Shaping an antibody against a MoaD/ThiS family protein

A tyrosine on one of the target's strands offers a binder two things at once: a ring to lean against and a hydroxyl for hydrogen bonding. Near it lie a hydrophobic patch, several arginines and the protein's C-terminal tail. Our target is a MoaD/ThiS family protein from Methanothrix sp., and our binder is an antibody Fv.

Here is the target: MRIRLRSFGSLRRYLGRDLMIEIDEGSLLRDVLLSLPEHERLLDGLKIRDDIYVLVNGRSVSDINTALNDGDEISIVPAIIGG

And here is the starting design: VH: QVQLQQSGPGLVKPSGTLSLTCAVSGASIEDKITWSWVRQSPGRGLEWIGGILFSEETSYSPSLKSRVTMSVDQPKNQFSLHLTSVTAADTAVYYCARTYDDFAYWGQGTLVTVSS VL: DIQLTQSPSSLSVSVGDRVTITCRASQAIRRRLAWYQQKPGKAPKLLLYAASNLASGVPSRFSGSGSGTDFTLTISSLQPEDFATYYCQHGILTTFFGGGTKVEIK

Backbone model:
Amino acid sequence: MRIRLRSFGSLRRYLGRDLMIEIDEGSLLRDVLLSLPEHERLLDGLKIRDDIYVLVNGRSVSDINTALNDGDEISIVPAIIGG
Amino acid sequence: QVQLQQSGPGLVKPSGTLSLTCAVSGASIEDKITWSWVRQSPGRGLEWIGGILFSEETSYSPSLKSRVTMSVDQPKNQFSLHLTSVTAADTAVYYCARTYDDFAYWGQGTLVTVSS
Amino acid sequence: DIQLTQSPSSLSVSVGDRVTITCRASQAIRRRLAWYQQKPGKAPKLLLYAASNLASGVPSRFSGSGSGTDFTLTISSLQPEDFATYYCQHGILTTFFGGGTKVEIK
């Protein structure tokens, strides 16, 4: 299955702007995230870092065990902390 | 100072298209934030319609997705809402907003009435 | 999708009362929740962001707490200007609002 990965802000230096990823059917969000270079910028252990949003089809997700489907779009966005 | 000024007709015929524009001043439409539309039927709660993240990624409410589009006009520093095939159920106050984690900046609101 | 369930849907209270409003998320959202006050005929006004941080110009009688799925807005001593409807919200693109809590004069 094919997944679109989009990165925003300063994360683009490490992940690029836009990638098409081909992965096995039944793969989880964690499989994509752990495959990325410098994934420790996205994860603290097995939790998405507090200073990062991960969106799947525009919806914020907290659980890296979220199932993915063919054509899903993942967006990785820095969180703005403070008002 | 960020300000959002809404414009568009307040009366729309059934089966017609609702079109609203939000003009942004004091900030760039290309800022690293979300531009959103929200509506509120009389006496009802807030309903998110859709948003554009970083002027790049759009998302729409599932209940409206088949009828809604949003667009950005970068030269005019504006973003717009289009809702097709309207019915009386679409009568509401419509708000634009500049957001990210929260909705800190709102337009003045536009009452749109769909005449039956 | 995430559902935000507010309770109660309405309150009848007096000036000076301590008011507590809850918002429950159907999934864990950490501290990524905001609270709004809305008065009739006006756009919502941001009260709290990131569960507990006061927005600029918001009186200190407003406070928030919670993380994960359970969140609380507290007004320590209700003032006449605090009669309003309160909403919780989550999301930076796809956005979810709670159903609202109307705080009315008793």

Every structure and outcome here is computed, not measured. Numbering runs sequentially along each chain, without an antibody scheme.

That tyrosine is target Tyr53, and light-chain Ile92 covers it along with target Leu55 and Val77. Heavy-chain CDR-H2 faces target Phe8 and its charged neighbours, while CDR-H3 meets the tail. We compare each step with the baseline, the best design so far.

We begin with heavy-chain Asp102Asn + light-chain Arg32Glu, and predicted affinity rises sharply. Light-chain position 32 stays against target Tyr53 but trades a hydrogen bond to the target's Ile52 backbone for one to Ser60. Light-chain Arg30 takes over the Ile52 bond, while salt bridges to target Asp50 and Arg6 disappear. Heavy-chain position 102 has no stable contact before or after. These exchanges do not clearly explain so large a gain. Both mutations enter the baseline.

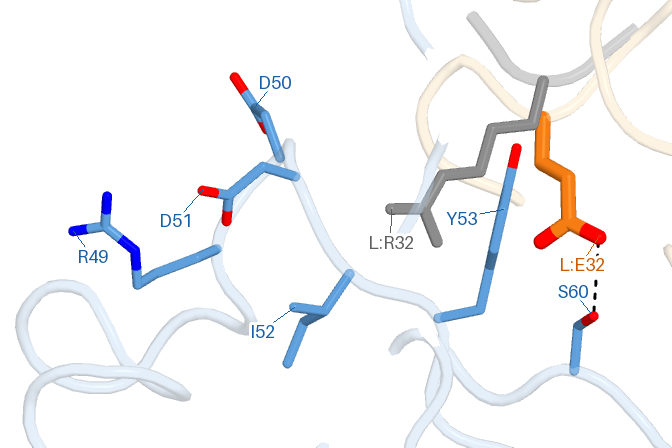
Light-chain Arg32Glu is shown with the old side chain gray, the new one orange, and target residues including Ile52, Tyr53 and Ser60 blue. In every panel, a dashed line is a polar contact in that particular model; only those that persist from model to model count as bonds in the text.

Next comes light-chain Arg30Phe + Glu32Ile, which is expected to hurt badly. Arg30 had hydrogen-bonded to the backbone of target Ile48, Arg49 and Ile52. Phenylalanine instead lies along target Ser60 to Ser62, isoleucine loses the glutamate's bond to Ser60, and the pose shifts. Neither new side chain can hydrogen-bond, which plausibly suits these polar loops poorly.

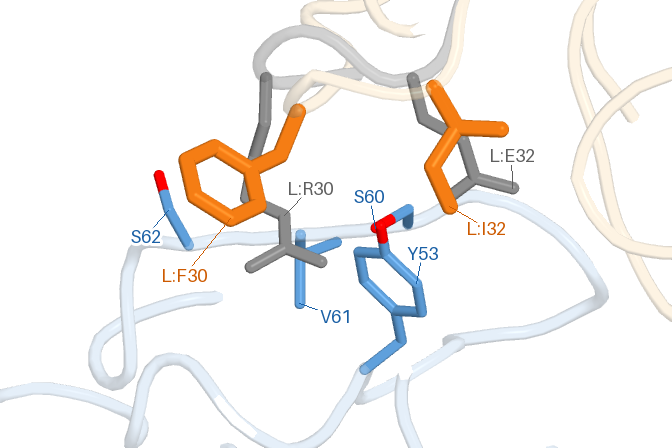
Light-chain Arg30Phe + Glu32Ile appears beside target Tyr53, Ser60 and Ser62, with the old binder overlaid on the new pose.

With light-chain Arg30Ser + Ala50Gly, predicted binding is greatly reduced. Serine bonds to target Ser60, apparently too short to reach the backbone that arginine held, and light-chain Ala28 loses its bond to target Ser62. Light-chain position 50 makes no lasting contact, though glycine could loosen its loop.

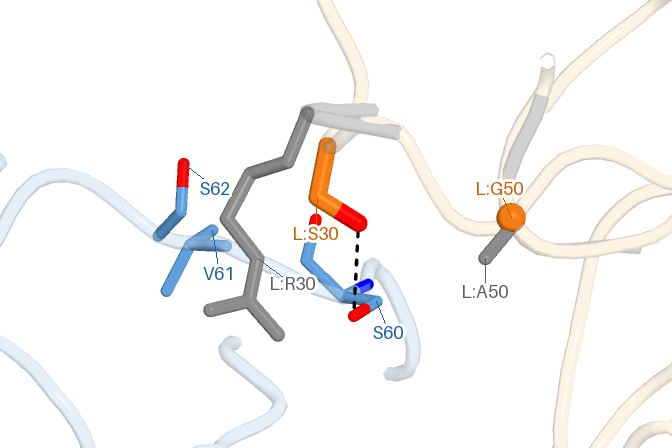
Light-chain Arg30Ser appears beside target Ser60, Val61 and Ser62, with the old binder overlaid on the new pose.

Heavy-chain Tyr100Ile + light-chain Ile92Phe is far inferior by the score. In the baseline, the tyrosine touches target Val77 and Ile80 and bonds to the Pro78 backbone. The variant cannot be placed reliably, so we can only suspect that phenylalanine fits the hydrophobic patch less well than Ile92.

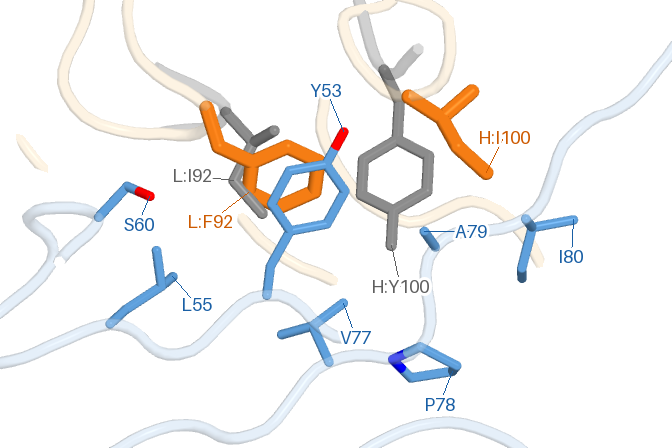
Heavy-chain Tyr100Ile + light-chain Ile92Phe is drawn with target Tyr53, Leu55, Val77 and Ile80.

Now take heavy-chain Lys32Trp + Leu53Tyr: predicted affinity falls steeply. Lys32 had no stable contact, and Leu53 only grazed target Leu55 and Val77. Two large rings may crowd the interface, but there is no dependable pose to check.

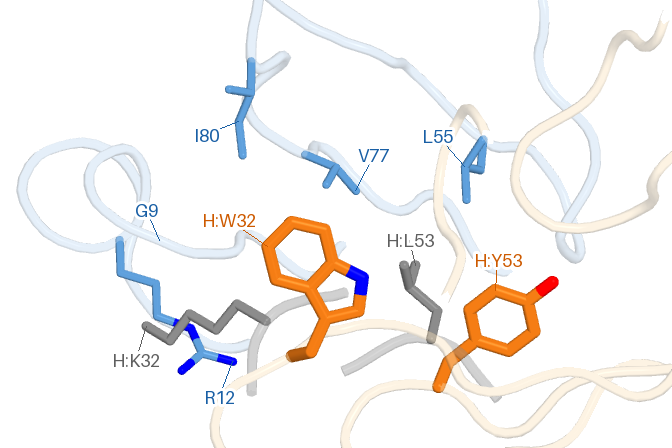
Heavy-chain Lys32Trp + Leu53Tyr is overlaid on the earlier pose near target Gly9, Leu55 and Val77.

Heavy-chain Ile33Ala + Glu57Lys is expected to enhance affinity. Glu57 had paired with target Arg6 while sitting near the like charge of target Glu73. Lysine reverses that arrangement, bridging to Glu73 and touching target Phe8, while heavy-chain Glu56 regains Arg6. Both target charges now have a partner, a likely benefit, although position 33, out of steady contact, could contribute indirectly. We carry both mutations forward.

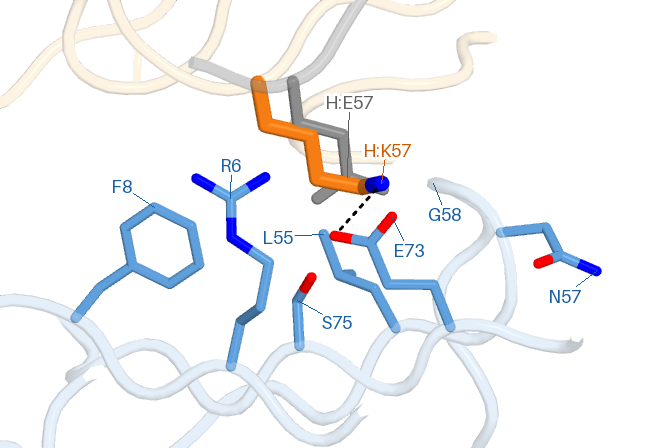
Heavy-chain Glu57Lys is drawn with target Arg6, Phe8 and Glu73.

With heavy-chain Tyr100Gly + Asp101Asn, predicted binding is improved. Glycine gives up the bond to target Pro78. Asn101 keeps its predecessor's bond to target Tyr53, adding contact with Ala79 and a backbone-to-backbone bond with Ile80. Heavy-chain Phe54 and Phe103 now reach that isoleucine, and heavy-chain Asn102 bonds to the backbone of target Gly82. Shedding bulk and charge perhaps lets the loop settle along the tail. This becomes the baseline.

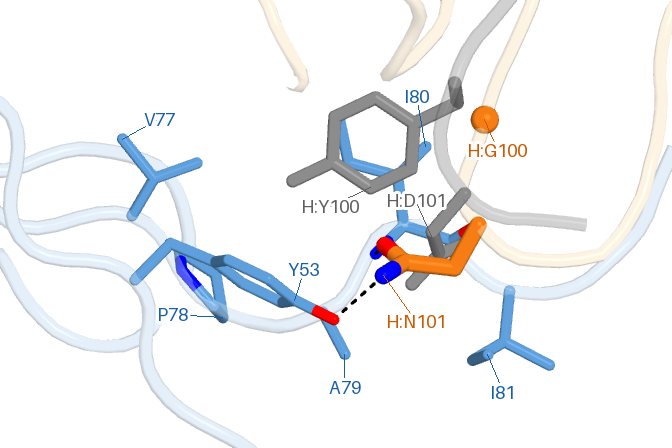
Heavy-chain Tyr100Gly + Asp101Asn is drawn with target Tyr53, Pro78, Ala79 and Ile80.

Our next step, heavy-chain Glu56Trp + Asn101Ser, is expected to reduce affinity greatly. Glu56 had bridged target Arg6, Arg12 and Arg17; uncharged tryptophan merely rests against Arg6 and Phe8. Serine loses the asparagine's hydrogen bonds and only brushes target Ile80. Either loss could be costly.

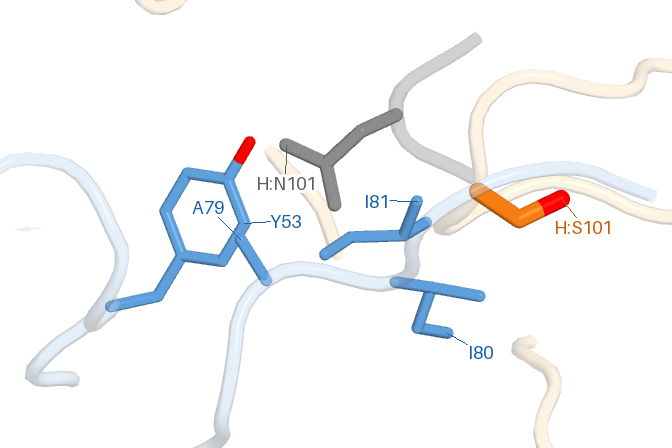
Heavy-chain Asn101Ser appears beside target Tyr53, Ala79 and Ile80.

For heavy-chain Lys32Thr + light-chain Ile92Gln, predicted affinity falls a long way. The lysine was marginal to the interface, whereas the isoleucine covered the hydrophobic patch. Burying a polar amide there is a plausible penalty, though no trustworthy pose emerges.

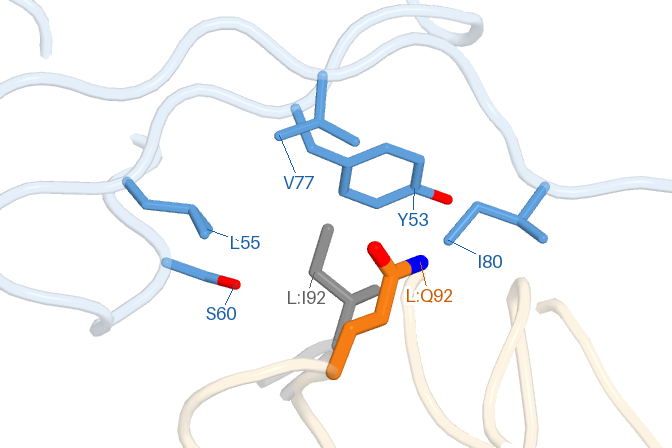
Light-chain Ile92Gln is overlaid on the earlier pose near target Tyr53, Leu55 and Val77.

Heavy-chain Lys32Glu + Lys57Ser is expected to hurt considerably. Position 32 remains peripheral. Serine, short and neutral, loses the salt bridge to target Glu73 and scarcely reaches Phe8, and heavy-chain Asn101 loses its backbone pairing with target Ile80. The cost may therefore extend beyond one charge pair.

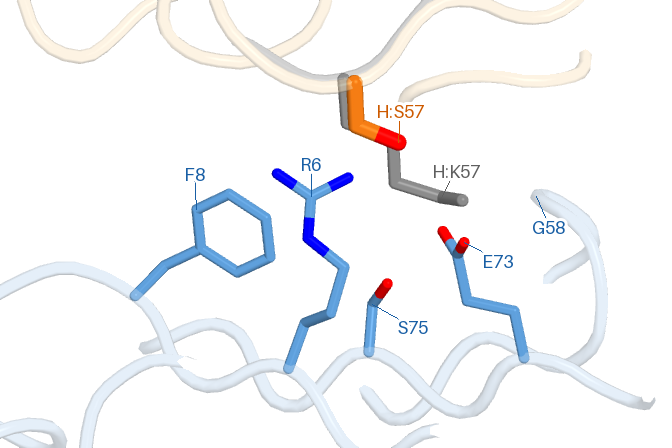
Heavy-chain Lys57Ser appears beside target Arg6, Phe8 and Glu73.

Consider heavy-chain Gly100Asn + light-chain Leu93Phe. Predicted binding is much reduced. Asparagine lies more fully against target Ile80, and phenylalanine adds target Gly58 to the existing Leu55 contact. But heavy-chain Asn101 loses its bond to target Tyr53, and heavy-chain Lys57 leaves target Phe8 and Ser75. Extra bulk seems to buy local contact at the expense of fit elsewhere.

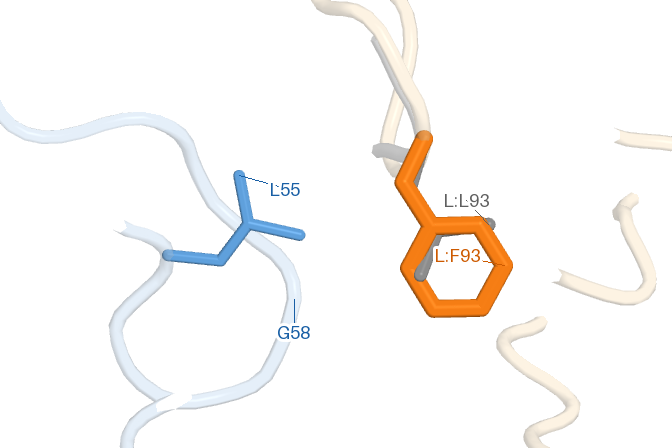
Light-chain Leu93Phe is drawn with target Leu55 and Gly58.

After heavy-chain Tyr105Leu + light-chain Arg30Ser, predicted affinity falls sharply. The tyrosine had touched target Gly83 at the tail's tip, and the arginine held target Ile48 and Ser62. Both holds may weaken, but the new pose is too uncertain to tell.

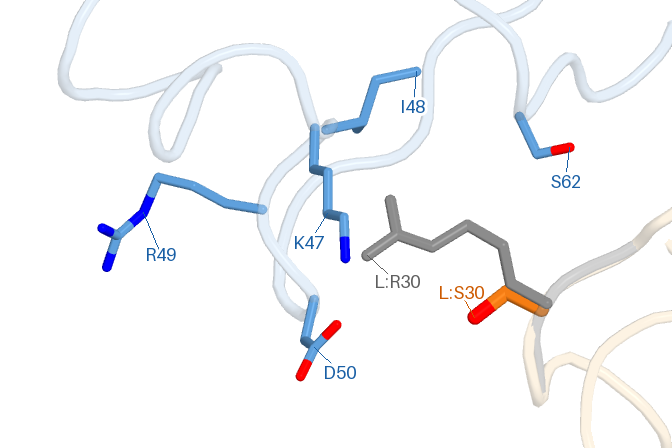
Light-chain Arg30Ser is overlaid on the earlier pose near target Ile48, Asp50 and Ser62.

Heavy-chain Lys57Gln + Phe103Ser is markedly inferior by the score. Glutamine still touches target Phe8 but has no charge to pair with Glu73. Serine gives up the ring's contacts with target Ile80, Ile81 and Gly82, and heavy-chain Asn101 again loses its bond to target Tyr53.

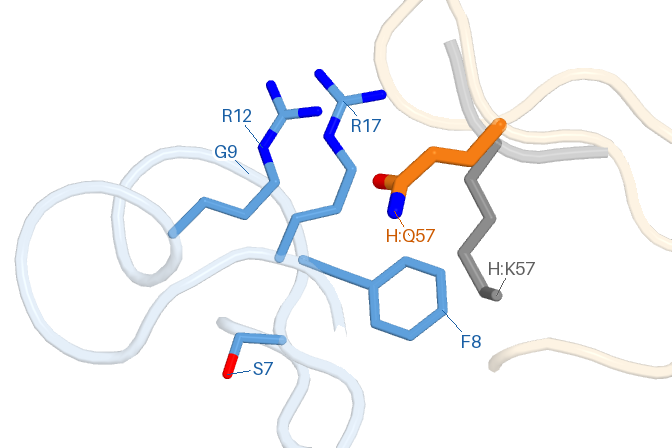
Heavy-chain Lys57Gln appears beside target Phe8, Arg12 and Arg17, with the old binder overlaid on the new pose.

Light-chain Arg30Ser + Ile92Arg is expected to reduce affinity substantially. It removes the side chain that bonded to target Ile48 and puts a charge where isoleucine met the hydrophobic patch. Both look unfavorable, though without a reliable pose that remains inference.

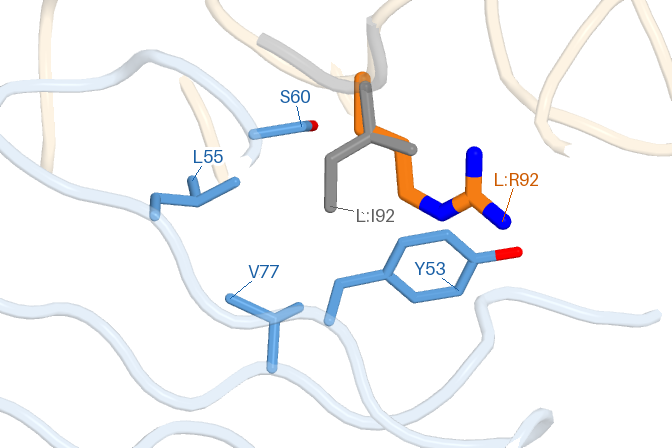
Light-chain Ile92Arg is overlaid on the earlier pose near target Tyr53, Leu55 and Val77.

With heavy-chain Glu56Asp + Phe103Leu, predicted binding is strongly reduced. Aspartate, one carbon shorter, keeps target Arg6 but loses Arg12 and Arg17. Leucine keeps target Gly82 but loses Ile80 and Ile81. Preserving charge and hydrophobicity is apparently insufficient when reach and shape change.

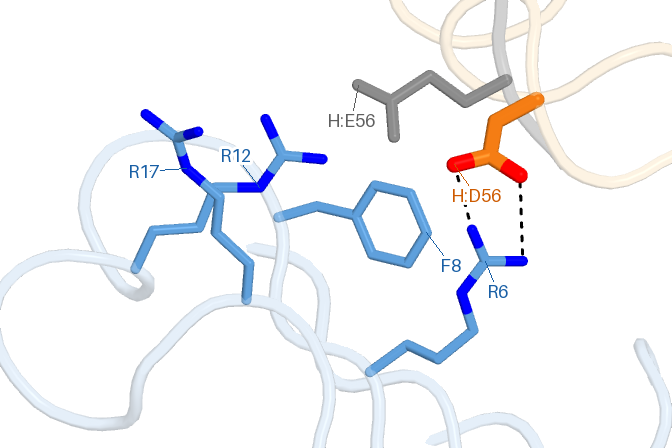
Heavy-chain Glu56Asp is drawn with target Arg6, Phe8, Arg12 and Arg17.

Then comes heavy-chain Leu53Phe + Lys57Ser, and predicted affinity falls steeply. In this baseline, Leu53 nestles against target Phe8 and Val77. A ring may crowd that spot, and serine cannot form the salt bridge to target Glu73, but no credible pose confirms either explanation.

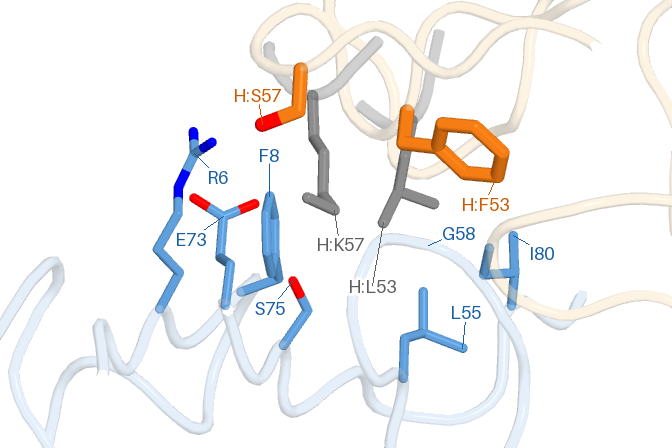
Heavy-chain Leu53Phe + Lys57Ser is overlaid on the earlier pose near target Phe8, Leu55 and Glu73.

The best design therefore carries heavy-chain Ile33Ala + Glu57Lys + Tyr100Gly + Asp101Asn + Asp102Asn and light-chain Arg32Glu. Its interface is confidently modelled, and its predicted binding is far better than the starting design's.

Here is its sequence: VH: QVQLQQSGPGLVKPSGTLSLTCAVSGASIEDKATWSWVRQSPGRGLEWIGGILFSEKTSYSPSLKSRVTMSVDQPKNQFSLHLTSVTAADTAVYYCARTGNNFAYWGQGTLVTVSS VL: DIQLTQSPSSLSVSVGDRVTITCRASQAIRRELAWYQQKPGKAPKLLLYAASNLASGVPSRFSGSGSGTDFTLTISSLQPEDFATYYCQHGILTTFFGGGTKVEIK

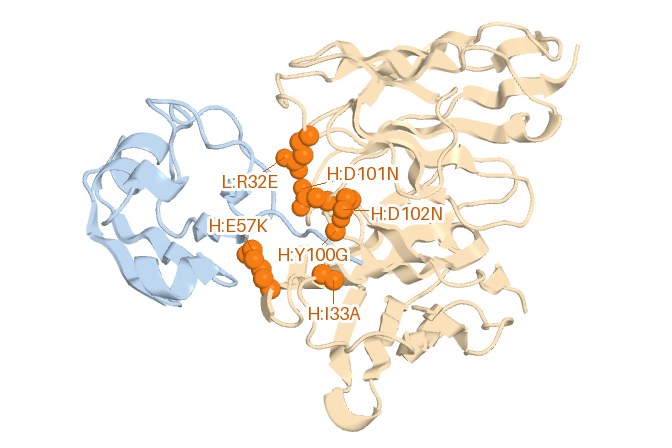
The whole final complex shows the target in pale blue, the binder in pale orange and the mutated side chains as orange spheres.

So what does this target want? On the light chain, the predictions favor aliphatic Ile92 and Leu93 over the target's Tyr53, Leu55 and Val77 patch. Beside them, light-chain Arg30 and Glu32 supply hydrogen bonds to the target's Ile48 backbone and Ser60.

On the heavy chain, they favor long, complementary charges: Glu56 for the target's arginine cluster and Lys57 for its Glu73, with hydrophobic Leu53 and Phe54 against its Phe8 and Val77. Along the tail, they favor a small heavy-chain Gly100, neutral hydrogen-bonding Asn101 and Asn102, and aromatic Phe103.

They argue against shortening the long charged side chains, putting polarity on the hydrophobic patch, or swapping its aliphatic partners for rings. Because every step pairs two mutations, these preferences for individual positions remain inferences.